User: The target is a lipocalin-like domain-containing protein from Chitinophagaceae.

Target sequence: MKKTLFLMMFAATAFMACNKNEGKPTSESVGKVLQQKTWRMTIYFDDGNDKLTNYTGYAFTFSANNSVMAVRNFVTKYGSWKDSMITDTVTKTKVASFYMDFGNEKPFRDLNKNWEIVTKDTKSIHLRQKDKPVNPYDEIYFNLNY

Starting minibinder: SREYEELVKVIRELRKELEEKLKKGEATQKVYNKVKLRFLKAIYGDSEKAERYGKVIDELYEAMEEAKKKPIEERVRGYAEFLKAFLELAKKYA

Predicted complex (target, then binder):
């Protein structure tokens, strides 16, 4: 009963928001897009395994000084980020890359790598493991923290 | 709506895959993880669907987490039921 009423109220709000606030494809770098809002991780798969629960509840804030904070309640994880062009070791071409470094402690250490940008828009960012190992990929989605 | 009808198609395919694997005794962790990723990408890979239907996932998330301790066959069966419940709740927002 309470869950149904709650869902109906939220859905009505979400419906109006969806009609007015659609994500927009963008030519801006992924770093600039991430800096404009606070994000939550909505998907994290590591070698084909869902490990999102290691990161649930964290709000990610990316700053112009190349810092990133992930905050959950009273816990803060600090890191750095870099938006760059790097050489693909297989193709020998320059590709866009998004780097994160949260230091040496698990589980956030597992985010410490260069990520390939698969898609980006103003409300959703899809990253995957840069070196394209044969299936499965490591995958991250960031969506707006709503 | 078109977005809801697209979800219906994806979810029916995912449920069918889970049910076939259950019948064949092939309900594995790999199957569970693969189907889960495909479902989540269908929602969170599109910002409009994420905003519209993400709350439905939040509503059902607790039930999915409680299944964590169960044998993998039971978890696969439970996920097929979750996908059915998701469609029923999401229908109200189509």
């Amino acid at each position: 009963m309470k869950k149904t009423l709650f869902l109906m109220m939220f859905a009505a709000t979400a419906f109006m928001a969806c009609n007015k606030n659609e994500g927009k494809p963008t030519s801006e770098s992924v770093g600039k897009v991430l800096q404009q809002k606070t994000w939550r991780m909505t998907i994290y798969f590591d070698d084909g395994n869902d490990k999102l629960t290691n990161y649930t509840g964290y709000a990610f804030t990316f700053s112009a000084n190349n810092s990133v904070m992930a905050v959950r309640n009273f816990v803060t994880k600090y890191g750095s980020w870099k938006d760059s062009m790097i050489t693909d070791t297989v193709t020998k071409t320059k590709v866009a890359s998004f780097y994160m470094d949260f230091g040496n402690e698990k589980p956030f250490r597992d985010l410490n790598k260069n990520w390939e940008i698969v898609t980006k828009d103003t409300k959703s960012i899809h990253l995957r493991q840069k070196d394209k190992p044969v299936n499965p990929y490591d995958e991250i989605y960031f969506n707006l923290n709503y | 709506s078109r977005e809801y009808e697209e979800l219906v198609k994806v979810i029916r395919e995912l449920r069918k895959e889970l049910e076939e694997k259950l019948k064949k005794g092939e309900a594995t962790q790999k199957v569970y993880n693969k189907v889960k990723l495909r479902f989540l990408k269908a929602i969170y890979g599109d910002s409009e669907k994420a905003e519209r239907y993400g709350k439905v996932i939040d509503e059902l998330y607790e039930a999915m987490e409680e299944a964590k301790k169960k044998p993998i066959e039971e978890r696969v069966r439970g996920y097929a039921e979750f996908l059915k419940a998701f469609l029923e709740l999401a229908k109200k927002y189509a």

Expert: All structures and binding effects discussed here are computed predictions, not laboratory measurements.

User: What do K36Y and E59W do to the starting binder?

Expert: Predicted affinity falls sharply, and the candidate has no reliable binding pose. In the parent, K36 on helix 2 forms a salt bridge with target loop residue D50, while E59 on helix 3 has no lasting contact. Tyrosine cannot keep that bridge, and both replacements add bulk, but their effects cannot be separated. The starting design remains the parent.

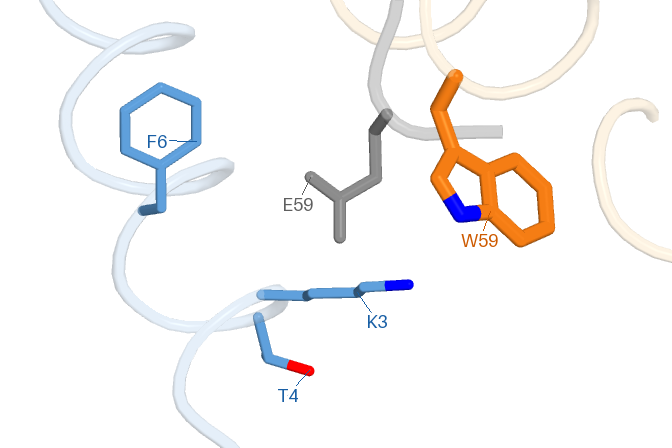
E59W overlaid on the parent's pose near target K3, T4 and F6, with the old side chain gray, the new one orange and target residues blue. Throughout, dashed lines are the polar contacts of just the one model drawn; the text goes by what most predictions agree on, which may be fewer bonds.

User: What about N33I with S47Q?

Expert: This pair also brings a steep fall in predicted affinity and is dropped. The parent's N33, on helix 2, hydrogen bonds to target N49 and the backbone of G48. Its S47, on helix 3, hydrogen bonds to the backbone of target G23 and rests against K123. Isoleucine has no polar side chain and glutamine may be too long to stand in for serine, so either could explain the uncertain pose.

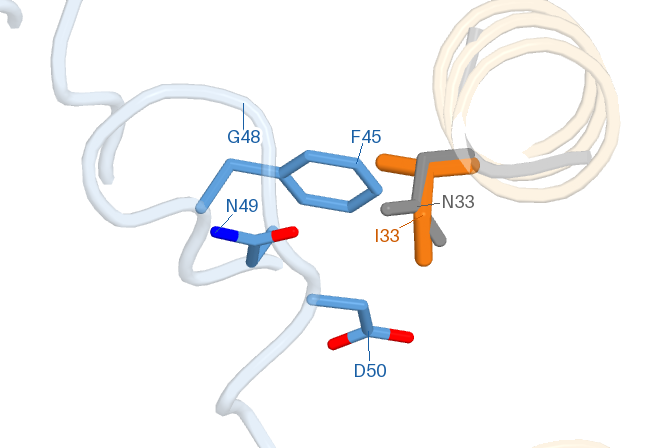
N33I overlaid on the parent's pose beside target F45, G48, N49 and D50.

User: How does a candidate with G54D and Y93M fare?

Expert: Its predicted affinity falls a long way, leaving no dependable pose. Binder G54 only grazes target Y146, and Y93 on helix 4 has no regular target contact, so lost contacts explain little. A buried charge or a disturbed binder fold is conceivable. Neither replacement is kept.

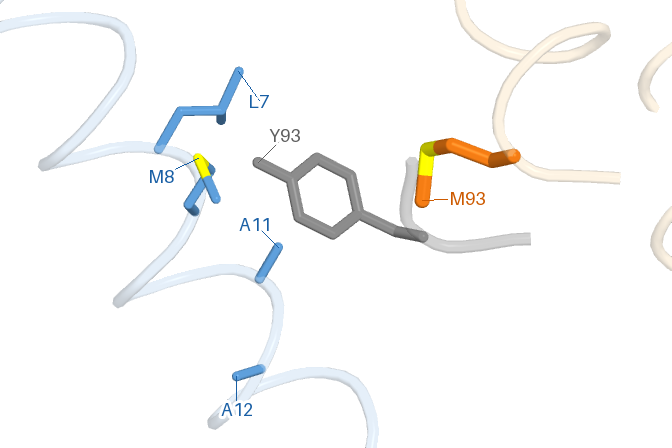
Y93M overlaid on the parent's pose near target L7, M8, A11 and A12.

User: And L40I with Y44S?

Expert: Predicted affinity falls heavily, so the parent stands. Both positions on helix 2 face the target's strands: L40 lies against I43, and Y44 covers T42, I43 and N143 while its backbone hydrogen bonds to S124 and N143. Serine removes the broad ring, and isoleucine branches closer to the backbone than leucine. Poorer packing is a plausible reason that no clear pose emerges.

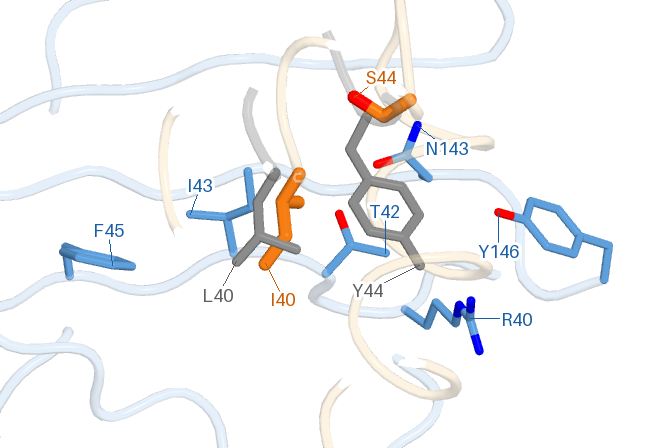
Y44S and L40I overlaid on the parent's pose among target R40, T42, I43, F45, N143 and Y146.

User: What happens with Y44F and R52I?

Expert: Again there is a large fall in predicted affinity, with no trustworthy pose. Phenylalanine retains the ring that meets target T42, I43 and N143, losing only the hydroxyl, and binder R52 on helix 3 has no persistent target contact in this parent. The contacts do not account for the result, and the pair is set aside.

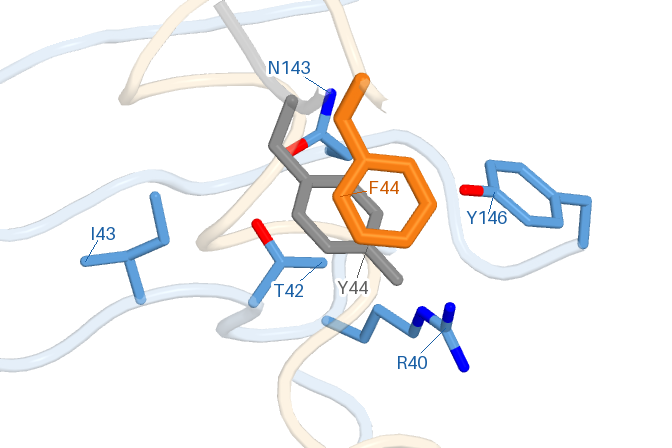
Y44F overlaid on the parent's pose beside target R40, T42, I43, N143 and Y146.

User: What comes of G45S and K55I?

Expert: Predicted affinity rises, and this candidate becomes the parent. Binder G45, on helix 2, only brushes target Y141, whereas serine sits against it. On helix 3, replacing K55 with isoleucine removes a faint contact with target Y146. A small side chain filling space beside an aromatic ring could help, but the pose also shifts and neither replacement is tested alone.

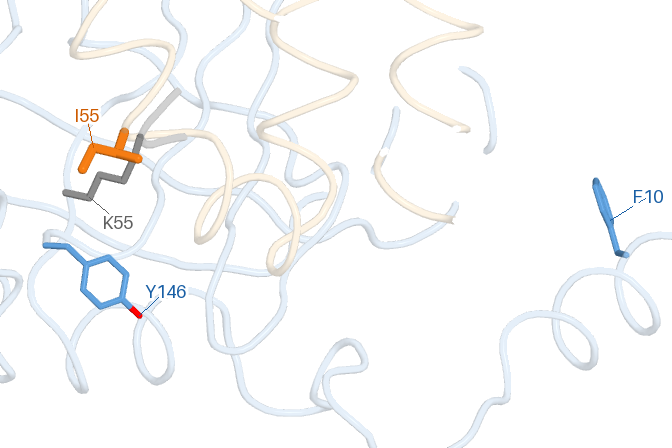
K55I near target F10 and Y146.

User: How about Q29E and K36E on that parent?

Expert: They give another rise in predicted affinity, and both carry forward. Binder position 29, on helix 2, loses its slight contact with target N49. E36 still lies against target F45 and D50, but the salt bridge becomes a close approach of like charges, which should be unfavorable. Meanwhile, binder K68 forms a new salt bridge with D50, which may compensate.

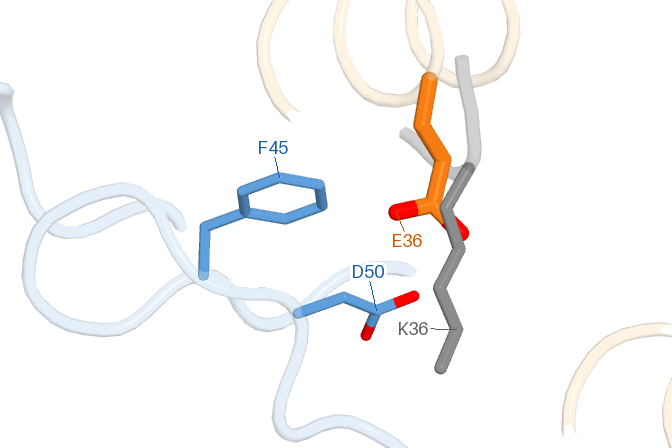
K36E beside target F45 and D50.

User: What if E36K, Y44F and I55K are combined?

Expert: Predicted affinity rises sharply, making this the new parent. Binder K36 restores its salt bridge to target D50 as the K68 bridge disappears. F44 keeps the contacts with target T42, I43 and N143, reaches Y146, and regains the backbone hydrogen bond to N143. K55 just skims target Y146.

The pose shifts too. Binder N33 now meets target F45 and hydrogen bonds to the backbone of D50 instead of G48, while binder Y61 loses touch with target T56 and gains a hydrogen bond to D50. Better pairing around D50 may contribute, though no single replacement can take the credit. Since Y44F is tolerated here, its earlier setback probably reflects R52I or the different parent.

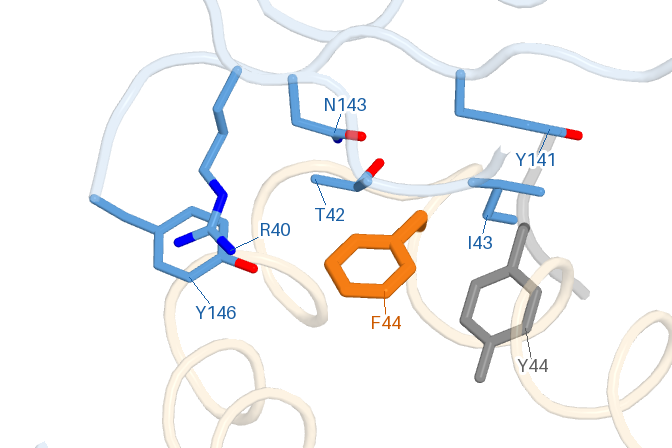
Y44F among target R40, T42, I43, Y141, N143 and Y146.

User: What is the effect of K36A with R52A?

Expert: A steep fall in predicted affinity rules this candidate out, and its pose is unresolved. Alanine is too short to preserve either binder K36's bridge to target D50 or the contact R52 now makes with target C18. Both candidates that replace R52 fare badly, which hints that it matters, although each carries another replacement.

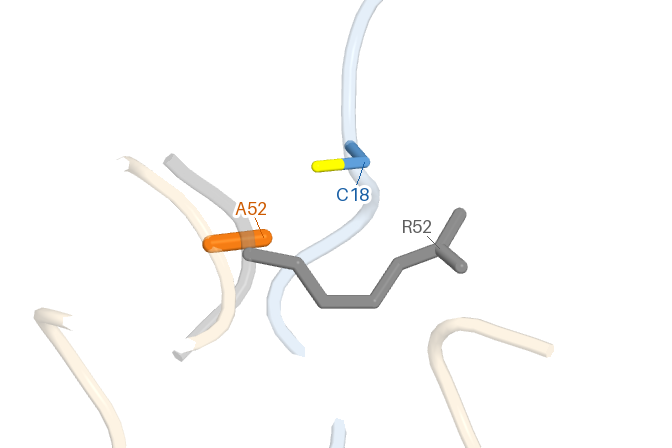
R52A overlaid on the parent's pose near target C18.

User: And E59L with A85F?

Expert: Predicted affinity is essentially unchanged, so the parent stays. Binder position 59 trades a glancing contact with target F10 for one with M9, and position 85 on helix 4 has no stable target contact before or after. The added hydrophobic surface apparently finds little to bury against.

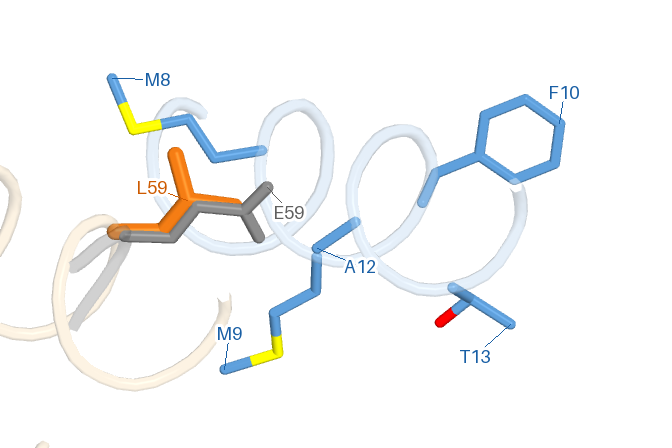
E59L near target M8, M9, F10, A12 and T13.

User: What do E66D and L89Y change?

Expert: They leave predicted affinity about level and are not adopted. Neither binder position, on helices 3 and 4 respectively, engages the target consistently with either side chain. Binder K41 settles against target E139, already its salt bridge partner, without evident benefit.

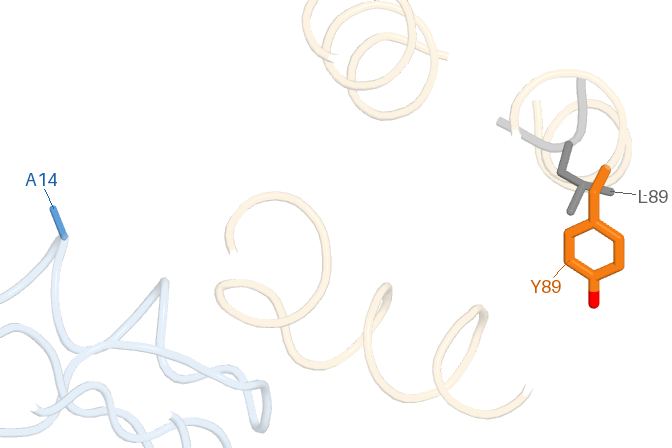
L89Y near target A14.

User: How does the pairing of E48L and E59A turn out?

Expert: Predicted affinity holds steady. Binder position 48, on helix 3, grazes target N19 instead of C18, and A59 loses the light touch on target F10. In a shifted pose, new hydrogen bonds join binder S47 to the backbone of target N21, binder K55 to the backbone of target Y146, and binder D58 to Y146. Such bonds may merely replace bonds to water. The parent is retained.

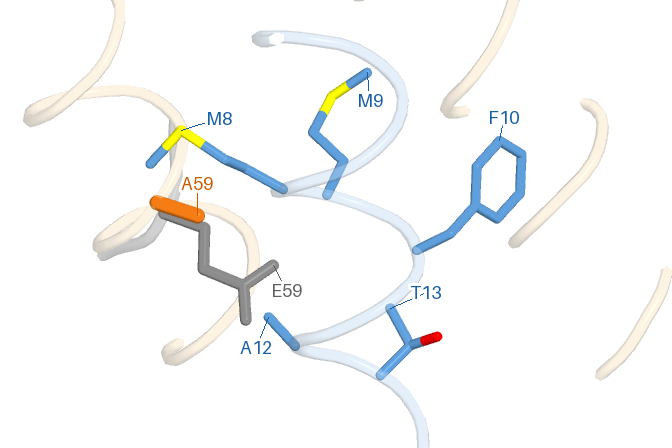
E59A near target M8, M9, F10, A12 and T13.

User: What about S47R and Y61K?

Expert: Predicted affinity falls steeply, no convincing pose is found, and both are discarded. The parent's small S47 fits by target G23 and K123, where arginine could crowd the backbone and repel the lysine. Its Y61, on helix 3, hydrogen bonds to target D50 and lies across D50, L52 and T53. Lysine might pair with D50 but lacks that flat ring. Either replacement could be responsible.

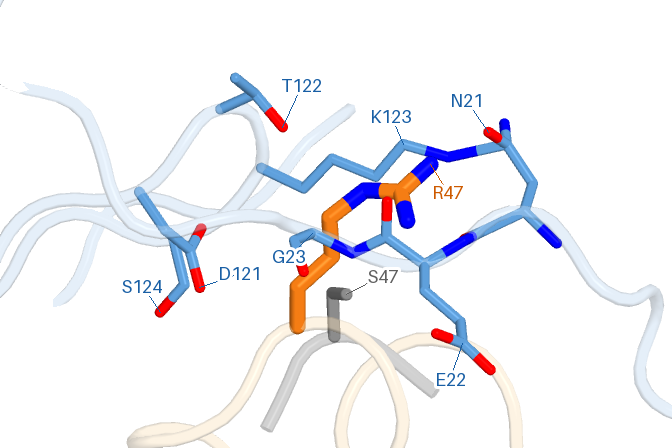
S47R overlaid on the parent's pose among target N21, E22, G23, D121, T122, K123 and S124.

User: What follows from K36L, F44Y and G54T?

Expert: There is little change in predicted affinity, and the parent is kept. Binder L36 gives up the salt bridge but lies against target F45 as well as D50, so nonpolar contact may make up for the lost charge pairing. Y44 keeps the main ring contacts and backbone hydrogen bonds, losing the contact with target Y146. Binder position 54 now brushes target R40 instead of Y146.

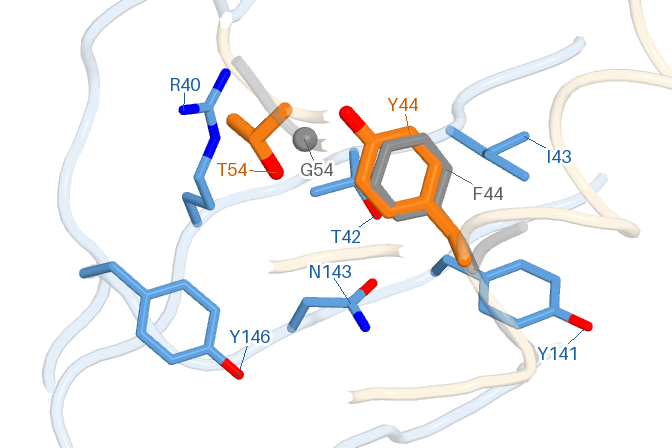
F44Y and G54T among target R40, T42, I43, Y141, N143 and Y146.

User: And N33K with A50R?

Expert: Predicted affinity falls far below the parent's, so neither carries forward. Binder N33 touches target F45 and hydrogen bonds to N49 and the backbone of D50, an arrangement a long lysine is unlikely to reproduce. Binder A50, on helix 3, sits just within reach of target N143 and Y146, where arginine may lack room. Without a credible pose, both explanations remain tentative.

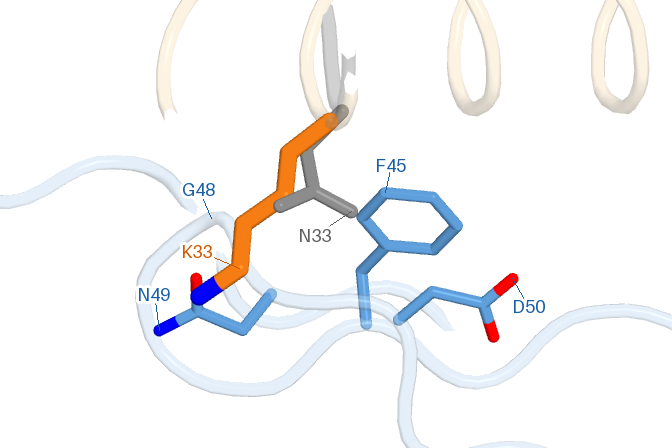
N33K overlaid on the parent's pose beside target F45, G48, N49 and D50.

User: What do K36L and F44Y do without G54T?

Expert: Predicted affinity stays roughly where it is, and the parent remains. Although the pose shifts, binder L36 again exchanges the salt bridge to target D50 for contact with F45, and Y44 again loses target Y146. G54T therefore appears neutral in this setting, and neither the lysine nor the phenylalanine seems indispensable.

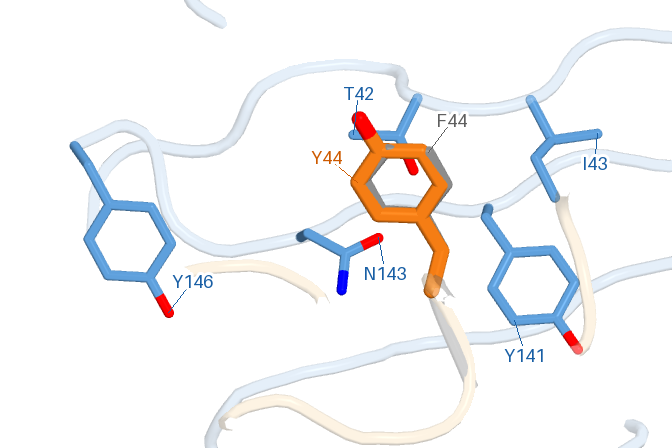
F44Y beside target T42, I43, Y141, N143 and Y146.

User: Which design is best overall?

Expert: It is the candidate made with E36K, Y44F and I55K. Two of those restore starting residues, so it differs from the start by Q29E, Y44F and G45S. Its predicted affinity is far higher, and its interface is modelled with confidence.

Final sequence: SREYEELVKVIRELRKELEEKLKKGEATEKVYNKVKLRFLKAIFSDSEKAERYGKVIDELYEAMEEAKKKPIEERVRGYAEFLKAFLELAKKYA

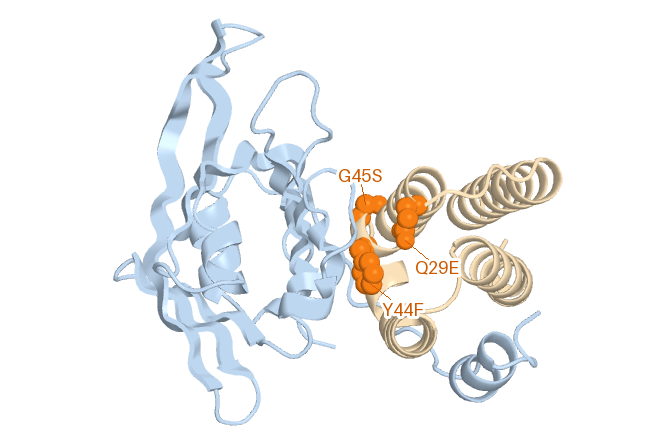
The whole final complex, with the target pale blue, the binder pale orange and side chains that differ from the start as orange spheres.

User: What does this target want from a binder?

Expert: The predictions favor a helix laid across the target's strands, with binder L37 and L40 against target F45 and I43, and an aromatic ring at 44 over target T42, I43 and N143. Phenylalanine and tyrosine both serve. A small serine at binder 45 fits beside target Y141.

Around target D50, they favor the binder's compact, polar N33, the ring and hydroxyl of Y61, and lysine or leucine at 36. The binder also offers salt bridges from K41, E51 and D58 to target E139, K123 and R40, though these positions are never varied.

Since replacements always come in groups, the cautions are provisional: avoid replacing binder N33, R52 or Y61, enlarging S47 or A50, or cutting positions 36 and 44 down to small side chains. Extra hydrophobic bulk at peripheral binder positions such as 59 and 85 brings no predicted gain.